# Binder variants against a Streptosporangiaceae toxin

Target, a Streptosporangiaceae toxin or possibly one domain of it: MEVHKAALKHGIAHEDVVHATRGFLIAYPLAHEDEEGPRRELRLGPDRAGNLLETIVLYLDDGRELAIHAMPMRRKYRDLLRGGSRREHV

Starting design, a 64-residue minibinder: SKKSAEEILKIVKEKYPDIYKAGQNPDEDSAFFLAAFVAAMASGMSADEAMKMAGEVMDKFDEQ

A model of the two together, with the target as the first chain:
């Protein structure tokens, strides 16, 4: 997982972003406004201490994955974990 | 490579006004990043150049 400096703006350590994006519990594709550019994906997963993070990953056309956002998981995503996984990490 | 961060920021504001407004909220900044990335690529930048430019555009935006 490549981590952009934009993902570090909310005080999450680089290694915790990598941990949460690789070991995610849930991944959701995000809608985009104009259908252009890389796809965005929301991932919910733990940091190295087990604290849940929300992260956003871009899928670049060359196959690279780029983390561009990371912060402590907001309460609005808690119900997705309780209602079961839409996509499990394999 | 040909456009500055200020020029890309202006493009985002003009072409994607709702995304520009959402970017003022720090927990919604990923749509802003993507819009800046797309604008940079549309100006002829490679993906690597667009990643660097999107970061510079966000830095410029945060300075406002």
């Amino acid at each position: 997982m490549e981590v952009h400096k934009a993902a570090l703006k909310h005080g999450i350590a680089h290694e915790d972003v990598v941990h949460a994006t690789r070991g995610f519990l849930i991944a959701y594709p995000l809608a985009h406004e104009d259908e252009e550019g890389p796809r965005r994906e929301l991932r919910l997963g733990p940091d190295r201490a087990g604290n849940l993070l929300e992260t956003i990953v871009l899928y670049l056309d060359d196959g690279r994955e780029l983390a561009i956002h990371a912060m402590p998981m907001r309460r609005k995503y808690r119900d997705l974990l309780r209602g079961g996984s839409r996509r499990e990490h394999v | 490579s040909k456009k500055s961060a200020e020029e890309i920021l202006k493009i985002v504001k003009e072409k994607y006004p709702d995304i520009y407004k959402a970017g003022q909220n720090p927990d919604e900044d990923s749509a802003f990043f993507l819009a800046a990335f797309v604008a940079a690529m549309a100006s002829g930048m490679s993906a690597d150049e667009a990643m660097k430019m999107a970061g510079e555009v966000m830095d410029k935006f945060d300075e406002q």

The target site combines hydrophobic strand residues (I56, L58, L60, L66, I68), basic side chains (K5, K9, R40, R64, R74, K76) and an acidic loop (E33 to E36). The binder meets it mainly through helix 3, the preceding loop and helix 4. All structures and changes in binding are computed, not measured. Edits are always to the binder, and each trial is built on and compared with the running best.

## Trial 1

After S to E at position 30 and A to I at position 47, predicted binding improves greatly. In helix 3, E30 trades serine's hydrogen bond to target R40 for a salt bridge. In helix 4, I47 rests against target D62, where alanine only grazed target R64. This trial cannot separate their effects. The variant becomes the running best.

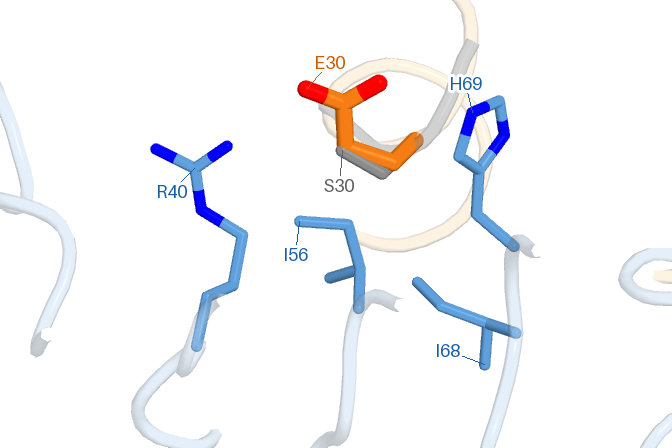
S to E at position 30, with the old side chain gray, the new one orange and target R40, I56, I68 and H69 blue. These views use one predicted model apiece and draw its polar contacts as dashes; some don't hold up in repeat predictions, and the text doesn't count them.

## Trial 2

When A to L at position 31 and F to L at position 37 are modeled, the complex is strongly destabilized. No reliable pose emerges. In helix 3, F37 had covered target P38 and L60, while A31 lay near target R40. Lost aromatic surface or crowding could be responsible. Both edits are dropped.

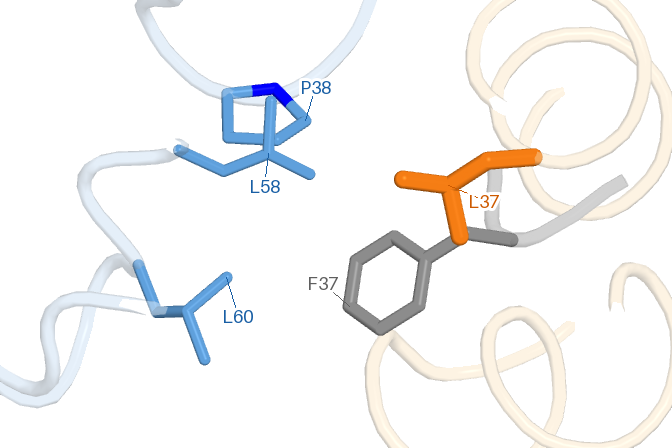
F to L at position 37, with target P38, L58 and L60.

## Trial 3

If P to Y at position 26 and V to Q at position 38 are introduced, binding is expected to weaken sharply. Both original residues only skimmed the target. Loop residue Y26 now hydrogen-bonds to the backbone of target K9, and Q38 in helix 3 to that of target E36. These gains do not explain the loss, though proline may help shape the loop. Neither edit stays.

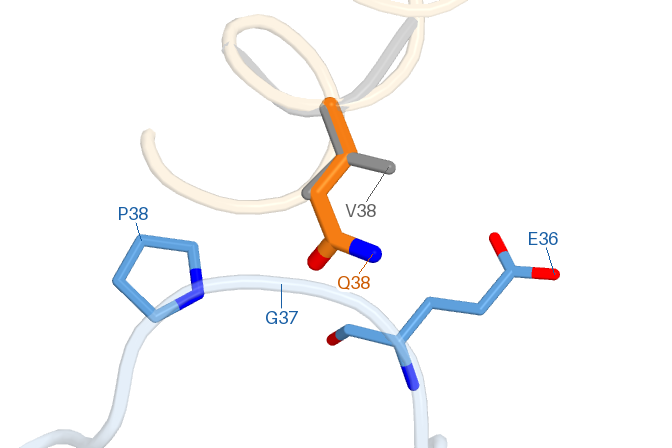
V to Q at position 38, with target E36, G37 and P38.

## Trial 4

Bottom line on D to Y at position 27: poorer predicted binding. This loop residue keeps its contact with target M71 and gains a backbone hydrogen bond to target R74, but its hydrogen bond to target H10 gives way to simple packing. A small acceptor may suit that histidine better. D27 stays.

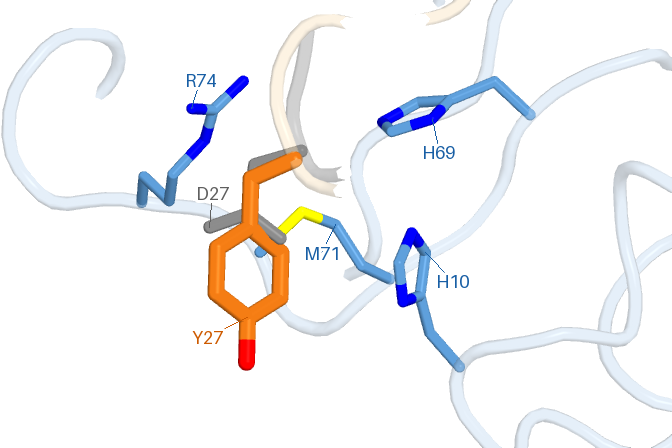
D to Y at position 27, with target H10, H69, M71 and R74.

## Trial 5

Per the model, F to S at position 33 probably lowers affinity by a wide margin. From helix 3, F33 had nestled among target H4, A6, L58 and I68, and the variant cannot be placed with confidence. Serine is presumably too small and polar for this largely hydrophobic patch. F33 stays.

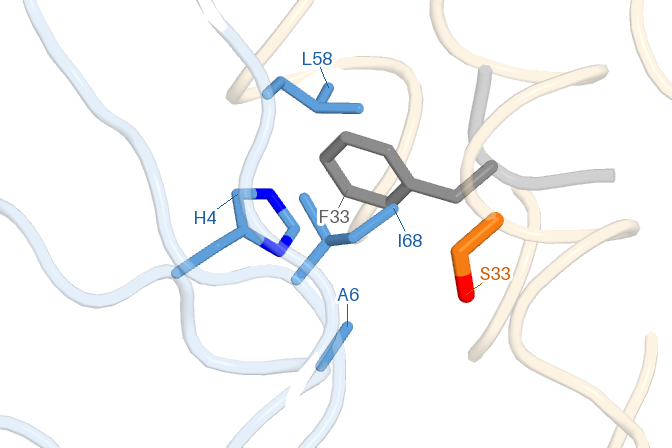
F to S at position 33, with target H4, A6, L58 and I68.

## Trial 6

It would seem that P to N at position 26 with I to H at position 47 leaves predicted affinity much lower. P26 had lightly touched target H10 and H69, and I47 had leaned on target D62. Without a dependable new pose, a looser loop and poorer packing are only guesses. Both edits are discarded.

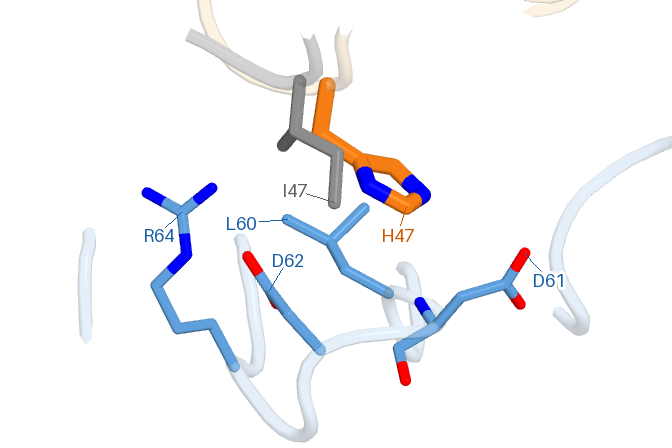
I to H at position 47, with target L60, D61, D62 and R64.

## Trial 7

After K to H at position 15 and D to Y at position 29, predicted binding deteriorates. Position 15, in helix 1, has little target contact either way. In helix 3, Y29 lies against target K9 but gives up aspartate's salt bridge to it, plausibly the costlier change. The running best stands.

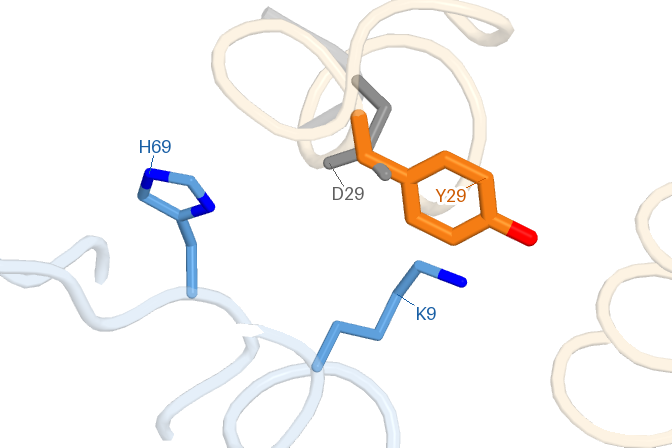
D to Y at position 29, with target K9 and H69.

## Trial 8

When M to E at position 51 and G to W at position 55 are modeled, the complex is severely destabilized, and its pose is uncertain. In helix 4, M51 had touched target L66 and made a backbone hydrogen bond to target H4, while G55 sat near target H4 and K5. A charge beside leucine could be costly, as could a large ring where glycine fitted. Neither edit is kept.

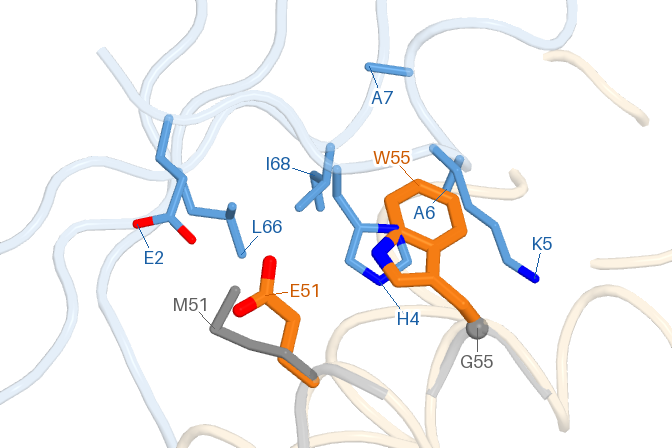
M to E at position 51 and G to W at position 55, laid onto the earlier design's pose, with target residues including H4, K5 and L66.

## Trial 9

If D to K at position 18 and I to A at position 19 are introduced, binding is predicted to improve. Neither helix 2 position holds a steady target contact before or after, so contacts do not explain the gain. Swapping a negative charge for a positive one might suit the target's acidic loop. This variant becomes the running best.

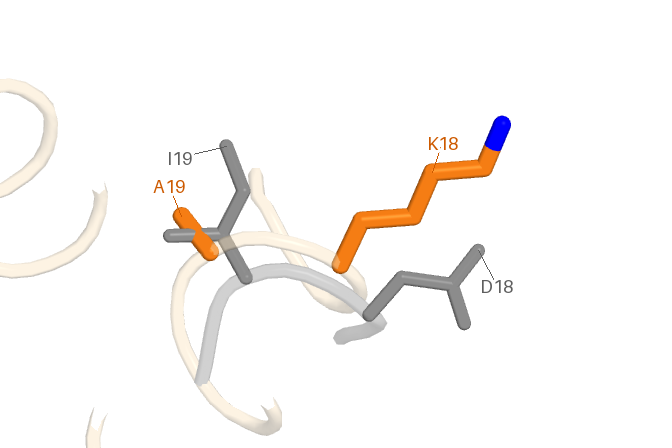
D to K at position 18 and I to A at position 19, with no target residue close enough to draw.

## Trial 10

Bottom line on D to S at position 27 with F to Y at position 33: far poorer predicted binding. S27 loses the hydrogen bonds to target H10 and H69. Y33 gains one to target H4 but loses touch with target L58. A less anchored loop and a hydroxyl in a hydrophobic patch may both contribute. Both edits are dropped.

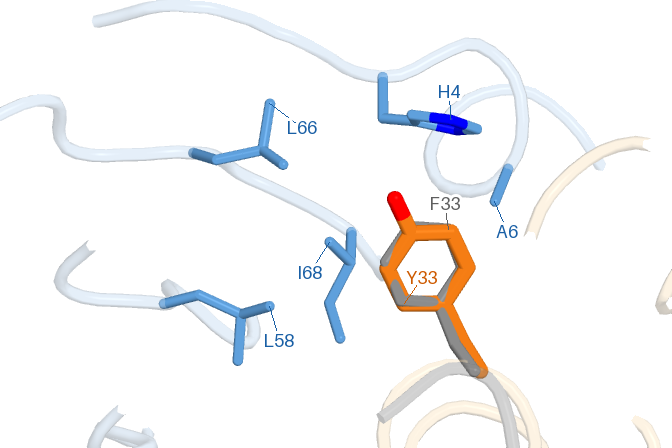
F to Y at position 33, with target H4, A6, L58, L66 and I68.

## Trial 11

Per the model, D to Q at position 29 with D to E at position 62 probably leaves affinity about the same. Q29 gives up the salt bridge to target K9, while the longer E62 in binder helix 4 forms one. The changes may offset each other. The running best is unchanged.

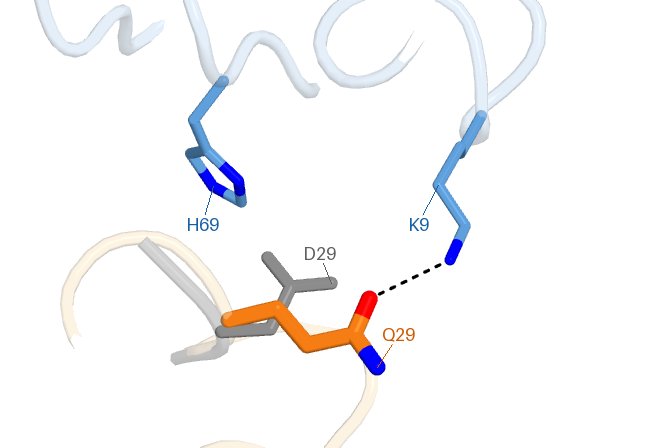
D to Q at position 29, with target K9 and H69.

## Trial 12

It would seem that D to E at position 29 with L to M at position 34 leaves computed affinity far lower. E29 keeps the hydrogen bond to target H69 but not the salt bridge to target K9, and binder D27 loses its bond to target H10. M34, in helix 3, meets target P38, R40 and L58 just as leucine did. Neither edit is carried forward.

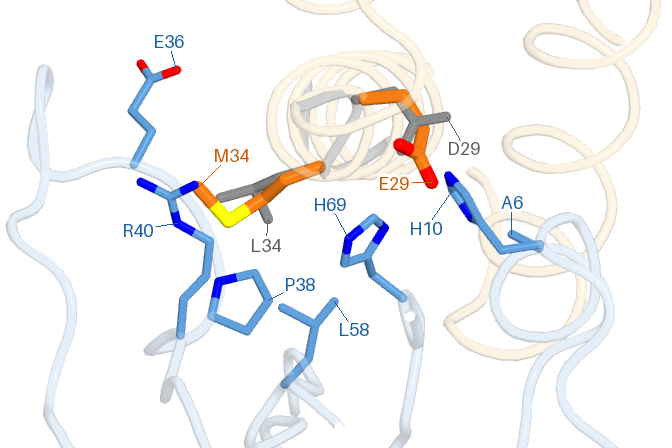
D to E at position 29 and L to M at position 34, with target residues including P38, R40, L58 and H69.

## Trial 13

After D to E at position 29 alone, predicted binding deteriorates. The links to target K9 and H69 fade, as does binder D27's bond to target H10, suggesting that glutamate's extra length fits poorly. The loss is milder than in trial 12, which implies that M34 added a cost there that its contacts do not reveal. D29 stays.

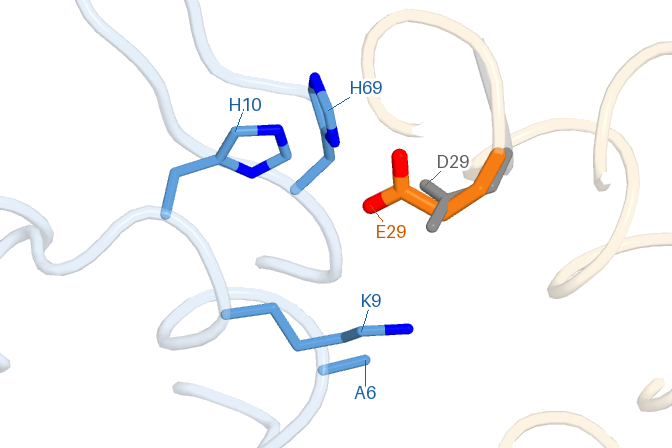
D to E at position 29, with target A6, K9, H10 and H69.

## Trial 14

When E to Y at position 28 and F to Y at position 33 are modeled, the complex is greatly destabilized. Loop residue Y28 replaces salt bridges to target R74 and K76 with hydrogen bonds. Y33 keeps the ring's contacts and bonds to target H4, while binder D27 loses its bonds to target H10 and H69. Lost charge pairing may account for part of the drop. The running best stands.

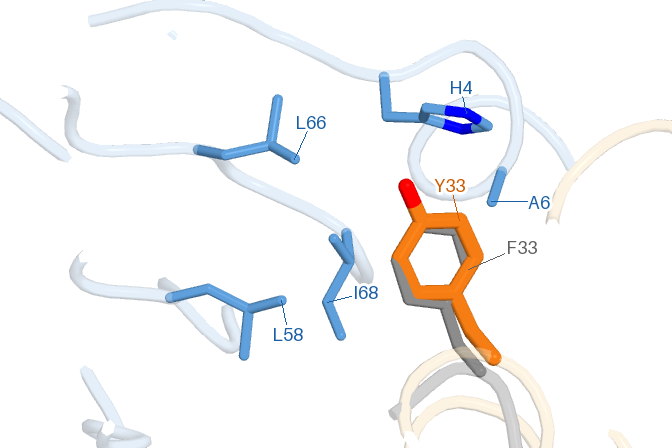
F to Y at position 33, with target H4, A6, L58, L66 and I68.

## Trial 15

If E to S at position 30 is introduced, binding is expected to improve. In the running best, E30 touches target I56 and I68 but no longer shows a salt bridge to target R40. Serine keeps that packing and restores the hydrogen bond to the arginine, so a small polar group seems to fit better. This points to I47 as the source of the gain in trial 1, although the background differs. The variant becomes the running best.

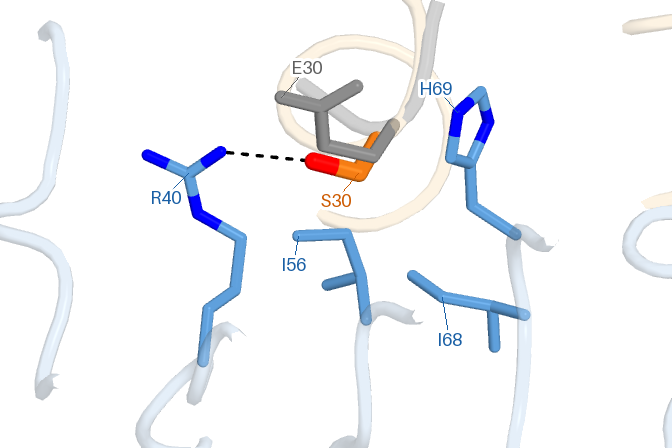
E to S at position 30, with target R40, I56, I68 and H69.

## Trial 16

Bottom line on A to L at position 35 with M to V at position 58: much poorer predicted binding. L35 in helix 3 only brushes target H32, E33 and E35, and the shorter V58 in helix 4 largely loses methionine's contact with target K9. Binder K18 and A19 also lose the backbone hydrogen bonds they make to target D34 in the running best, perhaps because leucine displaces that loop. Both edits are discarded.

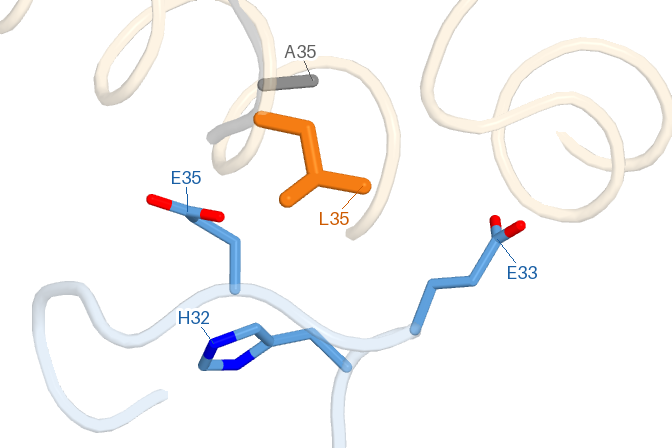
A to L at position 35, with target H32, E33 and E35.

## Trial 17

Per the model, K to E at position 15 with A to L at position 31 probably lowers affinity steeply. Position 15 still has no steady partner. L31 meets target R40, whereas alanine met target E33, and binder Y16 and K18 lose contacts with the acidic loop. Both trials containing L31 fare badly, hinting at crowding, though neither isolates it. Neither edit stays.

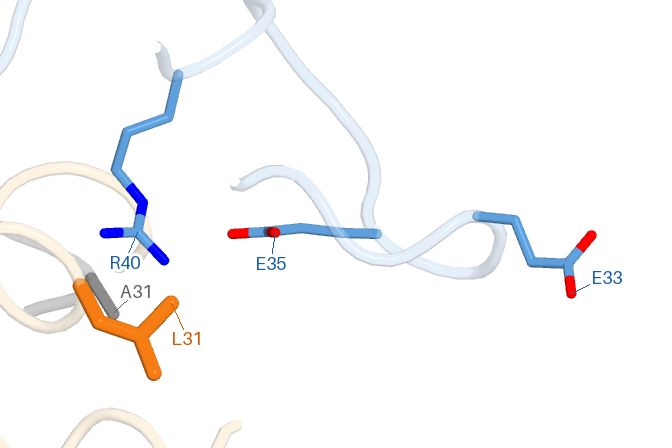
A to L at position 31, with target E33, E35 and R40.

## Trial 18

It would seem that D to E at position 29 with F to Y at position 33 leaves predicted affinity much lower. E29 retains the links to target K9 and H69 and adds a hydrogen bond to target H10, while Y33 adds one to target H4. However, binder K18 and A19 let go of target D34, so the larger side chains may shift how the binder sits. The running best is retained.

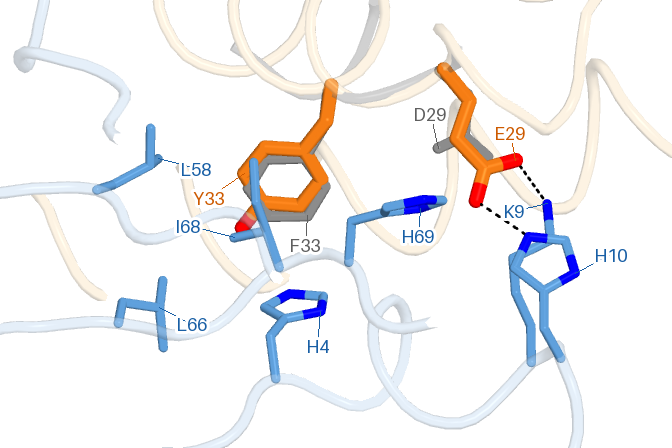
D to E at position 29 and F to Y at position 33, with target residues including H4, K9, H10 and H69.

## The best design and what the target favors

The best design comes from trial 15: SKKSAEEILKIVKEKYPKAYKAGQNPDEDSAFFLAAFVAAMASGMSIDEAMKMAGEVMDKFDEQ

It carries D to K at position 18, I to A at position 19 and A to I at position 47. Its interface is modeled with confidence, and its predicted binding is far better than that of the starting design.

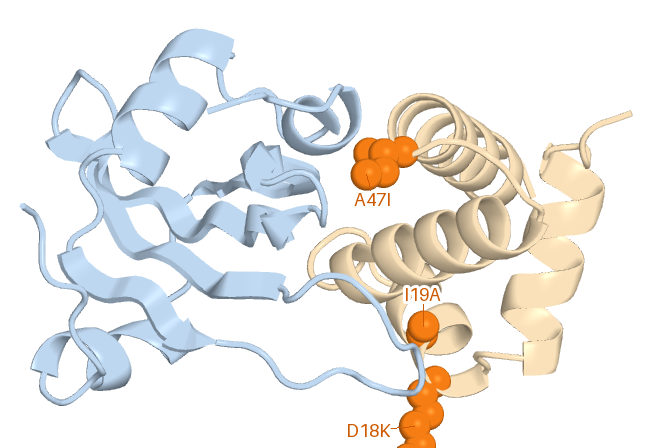
The whole final complex, with the target pale blue, the binder pale orange and side chains that differ from the start as orange spheres.

The predictions favor a hydrophobic center: binder F33 against target H4, A6, L58 and I68, binder L34 and F37 around target P38, and binder M51 on target L66. Beside it, they favor isoleucine at position 47 and a small hydrogen-bonding serine at position 30, facing target R40.

Around the rim, the favored design pairs acids with the target's basic and histidine side chains. Binder D27 meets target H10, binder E28 meets target R74 and K76, and binder D29 meets target K9 and H69. Binder D48, D59 and D62 pair with target R64, K5 and K9, respectively. Near the target's acidic loop, binder K18 and A19 are favored as a pair.

Single edits argue against serine at position 33, tyrosine at 27 and glutamate at 29. Paired edits warn, less directly, against tyrosine at 33, methionine at 34, replacing P26 and adding bulk at 31, 35 or 55. Overall, the predictions favor side chains of the fitting size and charge over larger ones that merely add hydrogen bonds.